# Shaping a nanobody against a clostridial immunity protein

The target was an Immunity protein 63 domain-containing protein from Clostridium, and the sequence used may represent just one domain of it.

Target sequence: MNTIQELEAWLVKNCYSFQELTIGHHFAPEGIVIEEDGNRFNWCYSERGNKRILKSFDSEKELVDYAMDQLTADKWYKAHIIAFTFDEEKIKELEAYLSERKIGYERNDIPNYTKGRPAYRIFVFGCDIKKTEHLKARYMYA

The binder was a nanobody (VHH) of 114 residues, numbered sequentially along the chain rather than by an antibody scheme.

Starting nanobody: QVQLVESGGGLVQAGGSLRLSCAASGSLLRYNIVGWYRQAPGKQRELVAAINSGGSINYADSVKGRFTLSRDNAKNTVYLQMNSLKPEDTAVYYCNVVRIRQYWGQGTQVTVSS

Structure prediction before any mutation:
């Protein structure tokens, strides 16, 4: 894998979420930015319109190799939220559903989301989103 | 990489005060749910004080009136002022920030001697 375009295609194929990653045609308002800028190839961090170069490379392959290492070392780059609810019984229902089907997941509750009320959340990883996206209608509180 | 650094812990006599600081890279603390949690040996991690999604601050009943959470957006730092400390406040105190995922600092020990 030698190019930013090839890296982007690999991330799509492996069901990365792009929630905190800007690359090619994918944009995140905050997080990592992978870019070519003139004759430099940069790994940056961006937040609220402010971009900071964290690492810069002379070759595209060096950037791509570095990015692959970073993005595969932290599974949260491929995390997908499938539940966000204030109803503890709904979150327990979903845990039972996922456990029965042996789908890997993680709870990530926010203890004090609004007015002291916890928000219950479940994330799945990588391409398990294809098996679980339909569950959002019931568990992403509307 | 996002990094949270707590400081200001230590040993203090009952009735004393400490101020904990949590510094973050970038403006992470400005726009997110931010708070302090603590964990005593053999107990579950519990809320101490946090800024919720609406910008209001919530305190645990056990610290209300004694602890004050504040945020300095210019320094990208969150503080926990702890007054009238009691031995039961002894714990490791953790800074927490929520975006897509939660970020936790390494913790800072607070020990209150009688």
């Amino acid at each position: 894998m030698n190019t930013i375009q090839e890296l982007e295609a690999w991330l799509v194929k492996n069901c990365y979420s792009f929630q905190e990653l800007t690359i090619g045609h994918h944009f995140a308002p905050e997080g990592i930015v992978i870019e070519e800028d003139g004759n430099r190839f940069n790994w940056c961090y961006s937040e609220r319109g402010n971009k900071r170069i964290l690492k810069s490379f002379d070759s595209e392959k060096e950037l791509v190799d570095y990015a692959m290492d970073q993005l595969t070392a932290d599974k949260w780059y491929k995390a997908h939220i499938i539940a966000f609810t204030f109803d503890e019984e709904k979150i327990k229902e979903l845990e039972a559903y996922l456990s029965e089907r042996k789908i890997g997941y993680e709870r990530n509750d926010i203890p004090n989301y609004t007015k002291g009320r916890p928000a219950y959340r479940i994330f799945v990883f990588g391409c398990d989103i294809k098996k679980t996206e339909h569950l959002k209608a019931r568990y992403m509180y509307a | 990489q996002v990094q949270l650094v707590e400081s200001g812990g230590g040993l203090v006599q009952a009735g004393g005060s400490l101020r904990l600081s949590c510094a973050a890279s970038g403006s992470l603390l400005r726009y997110n749910i931010v708070g302090w949690y603590r964990q005593a040996p053999g107990k579950q991690r519990e809320l101490v004080a946090a800024i919720n999604s609406g910008g209001s601050i919530n305190y645990a009943d056990s610290v209300k009136g004694r602890f004050t959470l504040s945020r300095d957006n210019a320094k990208n730092t969150v503080y926990l002022q702890m007054n009238s400390l009691k031995p039961e406040d002894t714990a490791v105190y953790y800074c927490n920030v929520v975006r897509i995922r939660q970020y936790w600092g390494q913790g800072t020990q607070v020990t209150v001697s009688s």

The site on the target combined a loop running from Asn108 to Tyr113 with helical residues such as Trp76 and strand residues such as Ala79, Arg121 and Phe123. It also included Gln19, Arg48 and the acids Glu20, Glu30, Glu47 and Asp74. The nanobody met this surface with all three complementarity-determining regions (CDRs) and part of its framework.

Structures and binding changes alike came from a model's prediction of each variant's interface, not from measurement. Each step made one replacement in the baseline, the best design up to that point.

## 1. Q102P

Replacing Gln102 in the binder's CDR3 with proline improved predicted binding. The glutamine had rested against the target's Asn108 and made hydrogen bonds to it and to the backbone of Asp109. Proline gave up those bonds but stayed against Asn108 and also met Trp76.

The pose shifted as well. The target's Pro111 left the binder's Tyr37 for Ile33, Leu47 and Ala50, and a backbone hydrogen bond from the binder's Ser53 to the target's Tyr113 disappeared. Proline rings sit well against aromatic faces, so the Trp76 contact may have helped, though its effect could not be separated from the shift. Q102P entered the baseline.

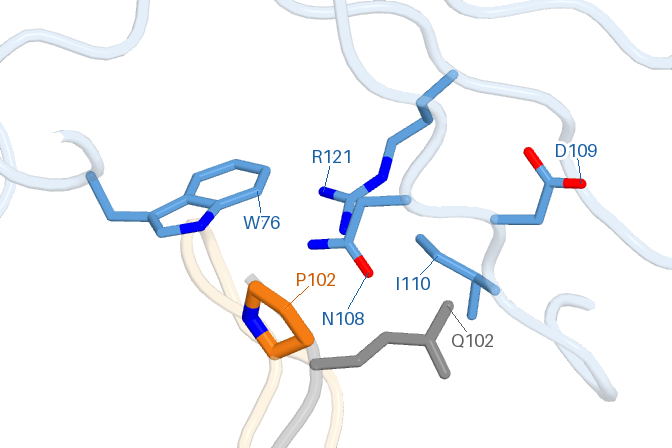
Q102P near the target's Trp76, Asn108 and Asp109, with the old side chain in gray, the new one in orange and target residues in blue. Dashes in these pictures mark polar contacts in a single prediction; the text goes by what most predictions agree on, which may be fewer bonds.

## 2. V98A

The variant with alanine in place of CDR3's Val98 came out ahead in the prediction. Valine had leaned on the target's Ile110, whereas alanine only grazed Asn108, Asp109, Ile110 and Arg121. The binder's Asn52 also lost its contact with the target's Asn112.

These contacts did not explain the gain. Possibly the branched valine had kept CDR3 from settling comfortably against the target loop. V98A was carried forward.

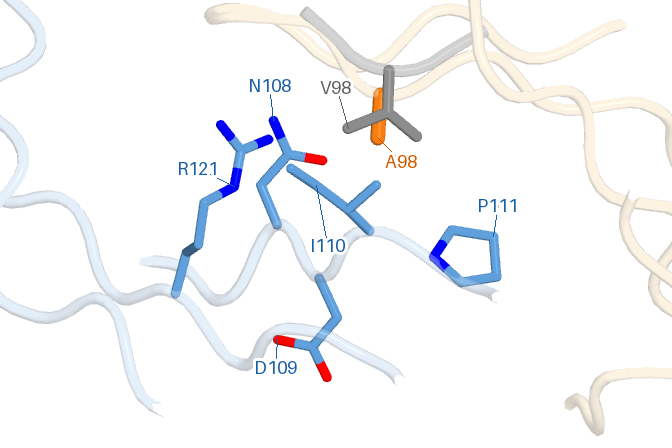
V98A beside the target's Asn108, Asp109, Ile110 and Arg121.

## 3. A98W

With tryptophan at the same position, the nanobody was expected to be a weaker binder. Unlike the small alanine, tryptophan lay across the target's Ile110 and Pro111 and made hydrogen bonds to Asn108 and the Asp109 backbone.

Its neighbours rearranged. The binder's Ile33 lost Pro111, the Ile100 backbone switched its hydrogen bond from the target's Asn108 to Arg121, and the binder's Arg99 and Tyr103 gained polar contacts with Glu20. The bulky ring may have disturbed a better fit, a reminder that added contacts need not improve an interface. Ala98 stayed.

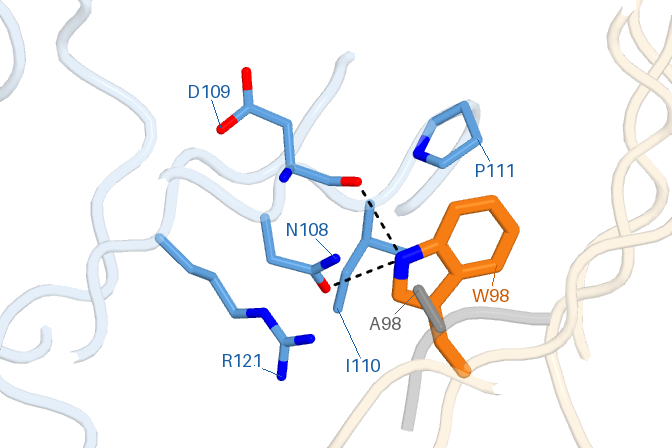
A98W with the target loop from Asn108 to Pro111.

## 4. I100L

Exchanging Ile100 in CDR3 for leucine left predicted binding essentially unchanged. Isoleucine had sat against the target's Gln19 and Glu20, with a backbone hydrogen bond to Asn108. Leucine made only glancing contact with Gln19, Glu20, Arg121 and Phe123.

Elsewhere, the binder's Asn52 returned to Asn112 and its Tyr103 formed a hydrogen bond to Glu20. Moving the branch point of an equally large aliphatic side chain apparently offered no net benefit, and the baseline kept isoleucine.

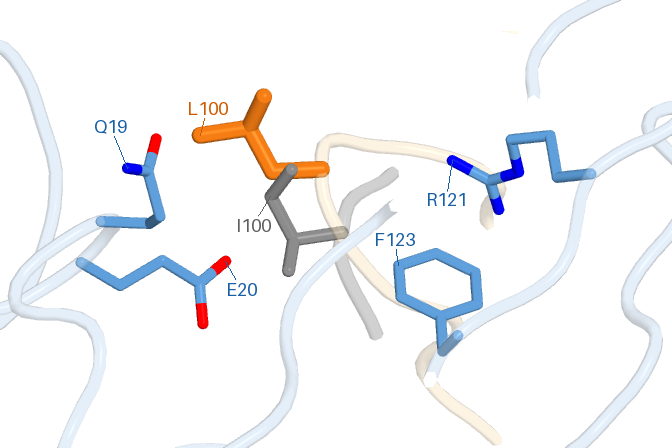
I100L among the target's Gln19, Glu20, Arg121 and Phe123.

## 5. I100F

Phenylalanine at position 100 gave what was expected to be a stronger binder. It preserved isoleucine's contacts with the target's Gln19 and Glu20 and extended to Ala79, Ile81 and Phe123, while its backbone bonded to Arg121 instead of Asn108. The binder's Gln1 and Arg99 also gained contacts, with the target's Leu54 and Glu47 respectively.

The likely explanation was that the larger, flat ring covered a hydrophobic patch that isoleucine had missed and leucine had only brushed. I100F became part of the baseline.

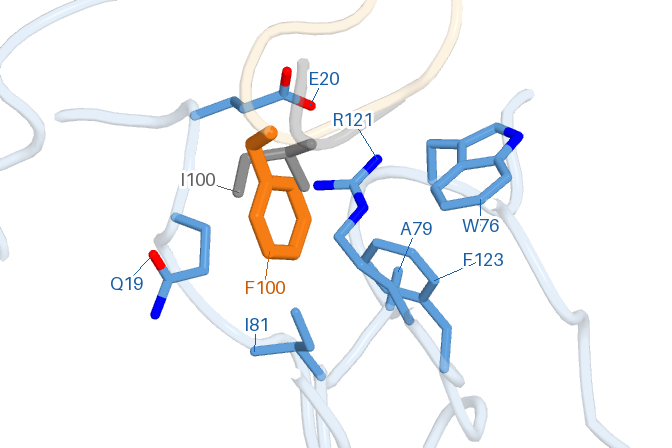
I100F with the target's Gln19, Glu20, Ala79, Ile81 and Phe123.

## 6. F100V

Predicted binding was sharply reduced when Phe100 became valine. The shorter side chain still touched the target's Gln19 and Glu20 but no longer reached Ala79, Ile81 or Phe123, and its backbone bond went back to Asn108. The binder's Gln1 left Leu54, and Arg99 lost its salt bridge to Glu47 while gaining a backbone bond to Asn108.

Together, the variants at position 100 suggested that being hydrophobic was not enough: the side chain also needed the size and shape to cover the patch. Phe100 was retained.

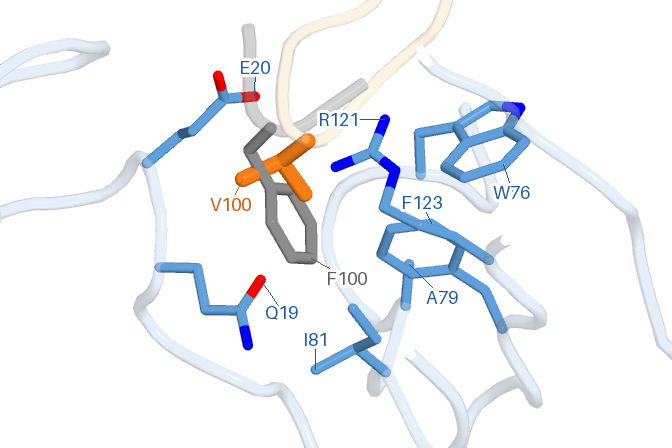
F100V with the target's Gln19, Glu20, Ala79, Ile81 and Phe123.

## 7. P102Y

A tyrosine in place of CDR3's Pro102 came out far behind in the prediction. Proline had contacted the target's Trp76 and Asn108. Tyrosine lay against Asn108 and Asp109 and bonded to the Asp109 backbone, but it left Trp76. The binder's Asn52 picked up Asn112, and Arg99 lost close contact with Glu47.

Tyrosine thus behaved much like the original glutamine. Its hydrogen bond seemed a poor exchange for the Trp76 contact and proline's restraint on the backbone. The baseline kept Pro102.

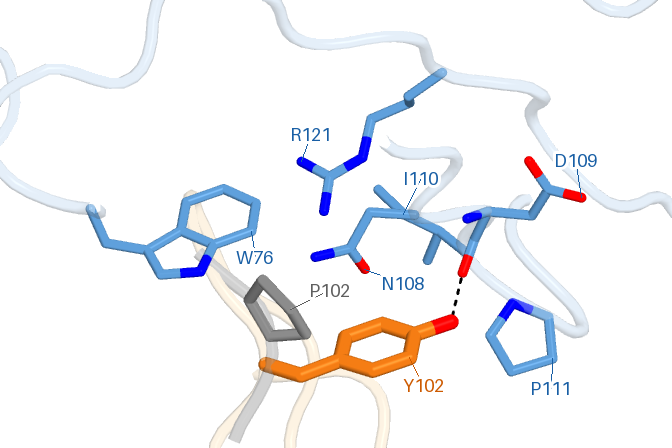
P102Y near the target's Trp76, Asn108 and Asp109.

## 8. A98P

Changing Ala98 in CDR3 to proline put the variant ahead in the prediction. In the current baseline alanine touched the target's Ile110, and proline did the same. The differences lay elsewhere: the binder's Asn52 and Asn58 engaged the target's Asn112, and the Arg99 backbone bonded to Asn108. Gln1 lost Leu54, and Arg99 lost Glu47, salt bridge included.

Size alone could not account for the results at position 98, since proline is nearly as large as valine. Its compact ring may have held CDR3 in a suitable shape without the bulk of tryptophan. A98P was adopted.

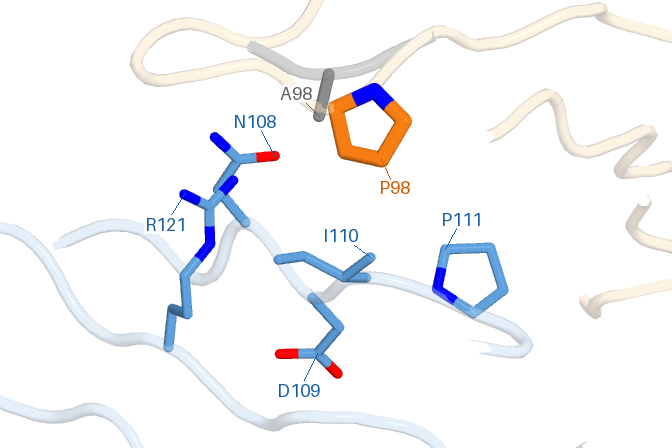
A98P beside the target's Ile110 and the neighbouring Asn108, Asp109 and Pro111.

## 9. P102D

With aspartate replacing Pro102, the nanobody was expected to be a much weaker binder. Proline's snug contacts with the target's Trp76 and Asn108 gave way to a hydrogen bond to Asn108. The backbones of the binder's Arg99 and Phe100 lost their bonds to Asn108, although Phe100 gained one to Arg121. The binder's Asn58 also lost its bond to Asn112.

Glutamine, tyrosine and aspartate had all offered hydrogen bonds here and all missed Trp76, which pointed to proline's shape as the useful property. A negative charge near the target's Asp109 may have added to the cost. Proline remained.

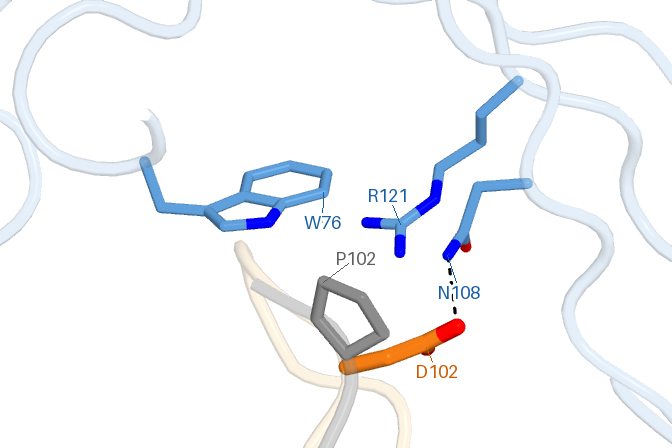
P102D with the target's Trp76, Asn108 and Arg121.

## 10. R101K

Lysine in place of CDR3's Arg101 made no appreciable difference to predicted binding. Arginine had lain along the target's Glu20 and Trp76 and formed salt bridges with Glu20 and Asp74. Lysine kept the Asp74 bridge, touched Glu20, Trp76 and Tyr77, and bonded to Glu20 through its backbone.

The binder's Arg99 took over the salt bridge to Glu20, while Gln1 and the Leu28 backbone gained hydrogen bonds to the target's Tyr66 and Glu47 respectively. Either long, positive side chain appeared to suit this acidic spot. The baseline kept arginine.

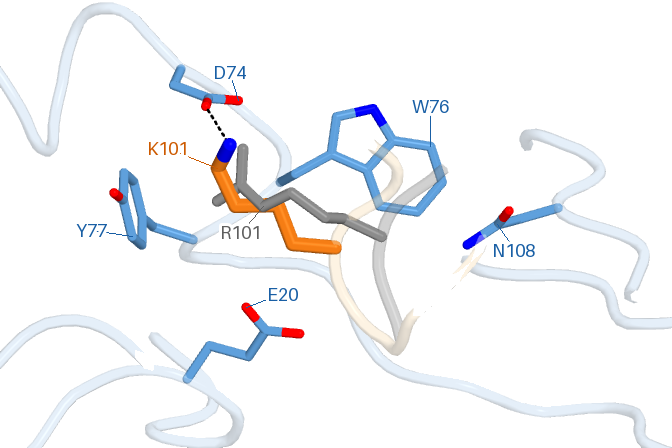
R101K among the target's Glu20, Asp74, Trp76 and Tyr77.

## 11. I51T

When Ile51 in CDR2 became threonine, the variant finished about level with the baseline in the prediction. Isoleucine had only skimmed the target's Asn112. Threonine formed a backbone hydrogen bond to it, but the binder's Asn58 lost its own bond to that residue.

The changes may have cancelled out, and neither side chain seemed to contribute much directly. I51T was not carried forward.

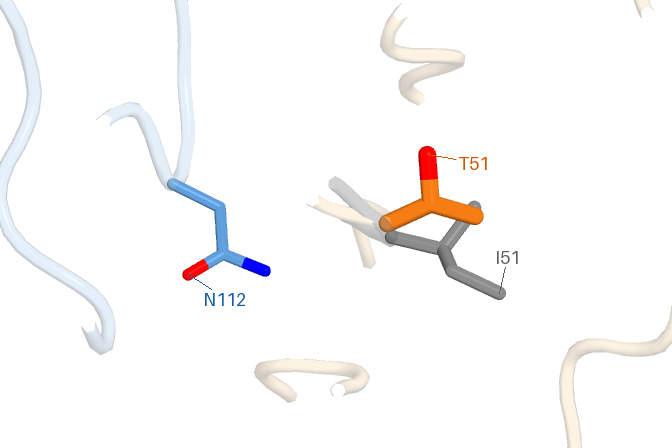
I51T next to the target's Asn112.

## 12. Y103F

Predicted binding stayed much the same after Tyr103 in CDR3 was replaced with phenylalanine. Tyrosine had made faint contact with the target's Glu20 and Tyr45, and phenylalanine had no consistent partner. The binder's Asn52 also slipped away from Asn112.

The hydroxyl group therefore looked dispensable, as might be expected at the edge of an interface. Tyr103 was left in place.

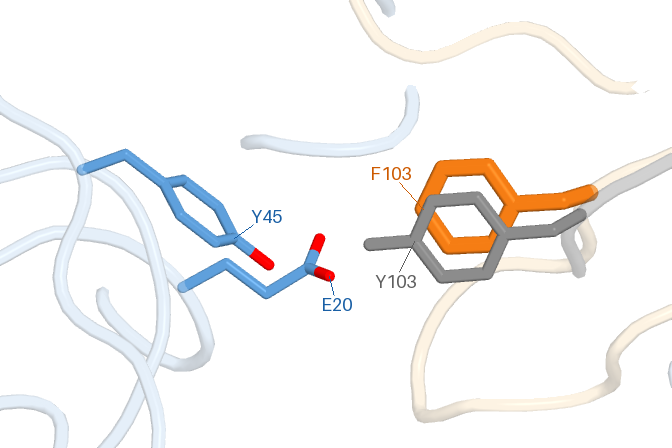
Y103F near the target's Glu20 and Tyr45.

## 13. R101E

Glutamate at CDR3 position 101 greatly reduced predicted binding. Arginine had paired with the target's Glu20 and Asp74 and rested against Trp76. The glutamate variant could not be placed reliably on the target, so its contacts were unknown.

Repulsion was the probable cause, since an acid at this spot would face the target's own acids. That reading also fitted the tolerance of lysine, which had preserved the positive charge. Arg101 stayed.

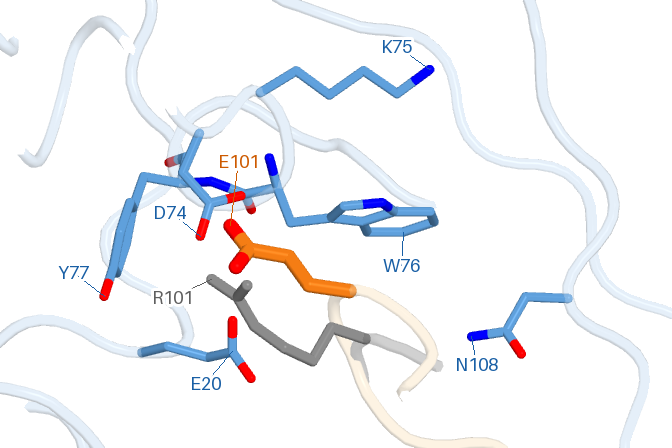
R101E laid onto the baseline's pose, with the target's Glu20, Asp74 and Trp76.

## 14. Y31F

In CDR1, replacing Tyr31 with phenylalanine left the prediction practically where it was. Both rings lay against the target's Arg48, and no other contacts changed.

An aromatic face can pair with an arginine side chain whether or not it carries a hydroxyl, so the ring was probably the relevant part. The baseline retained tyrosine.

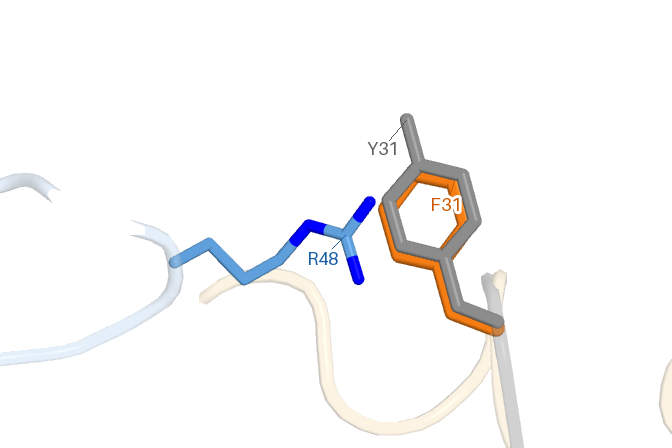
Y31F beside the target's Arg48.

## 15. A50K

Lysine in place of Ala50 in CDR2 fell well behind in the prediction. Alanine had nestled against the target's Pro111, with its backbone bonded to Asn112. The lysine variant yielded no trustworthy arrangement of the complex from which to read new contacts.

Most likely a long, charged side chain could not fit where a methyl group had sat close to the target loop, although bulk and charge were not tested separately. Ala50 was kept.

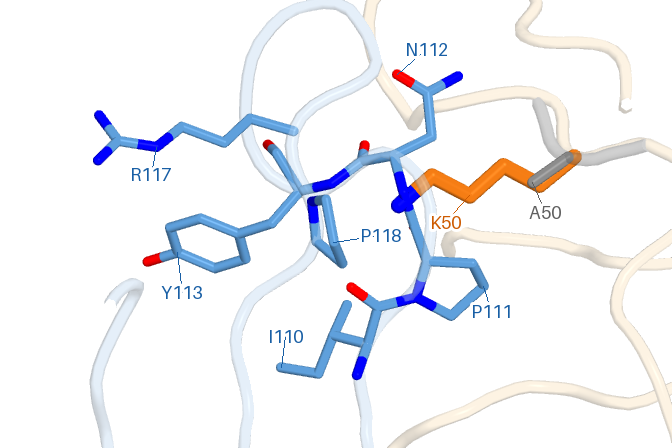
A50K laid onto the baseline's pose, with the target's Ile110, Pro111, Asn112 and Tyr113.

## The resulting design

The best design was the baseline reached at step 8. It differed from the start by V98P, I100F and Q102P, all in CDR3. It was expected to be a much stronger binder than the starting nanobody, and its interface was predicted with confidence.

Final nanobody: QVQLVESGGGLVQAGGSLRLSCAASGSLLRYNIVGWYRQAPGKQRELVAAINSGGSINYADSVKGRFTLSRDNAKNTVYLQMNSLKPEDTAVYYCNVPRFRPYWGQGTQVTVSS

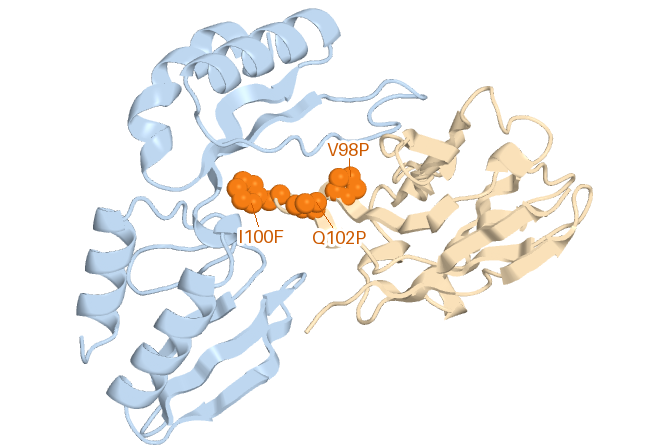
The whole final complex, with the target in pale blue, the binder in pale orange and the side chains that differ from the start as orange spheres.

## What the target asked of a binder

The predictions favored an interface centred on binder positions 98 to 102. Proline did best at 98, beside the target's Ile110, and at 102, against Trp76 and Asn108. Position 100 favored an aromatic ring reaching Ala79 and Phe123, and position 101 a long, positive side chain facing Glu20 and Asp74. Arg99, which was never varied, formed a salt bridge to the target's Glu30 and backbone bonds to Asn108 and Arg121.

Around this core, the binder's Ile33, Leu47 and small Ala50 gathered about the target's Pro111, while Asn52 and Asn58 met Asn112. Either aromatic ring tested at position 31 served against Arg48, and the replacements at 51 and 103 mattered little.

The predictions disfavored tryptophan or valine at 98, a short side chain at 100, an acid at 101 and lysine at 50. At 102, they argued against trading proline for a side chain that made hydrogen bonds but left the target's Trp76 behind.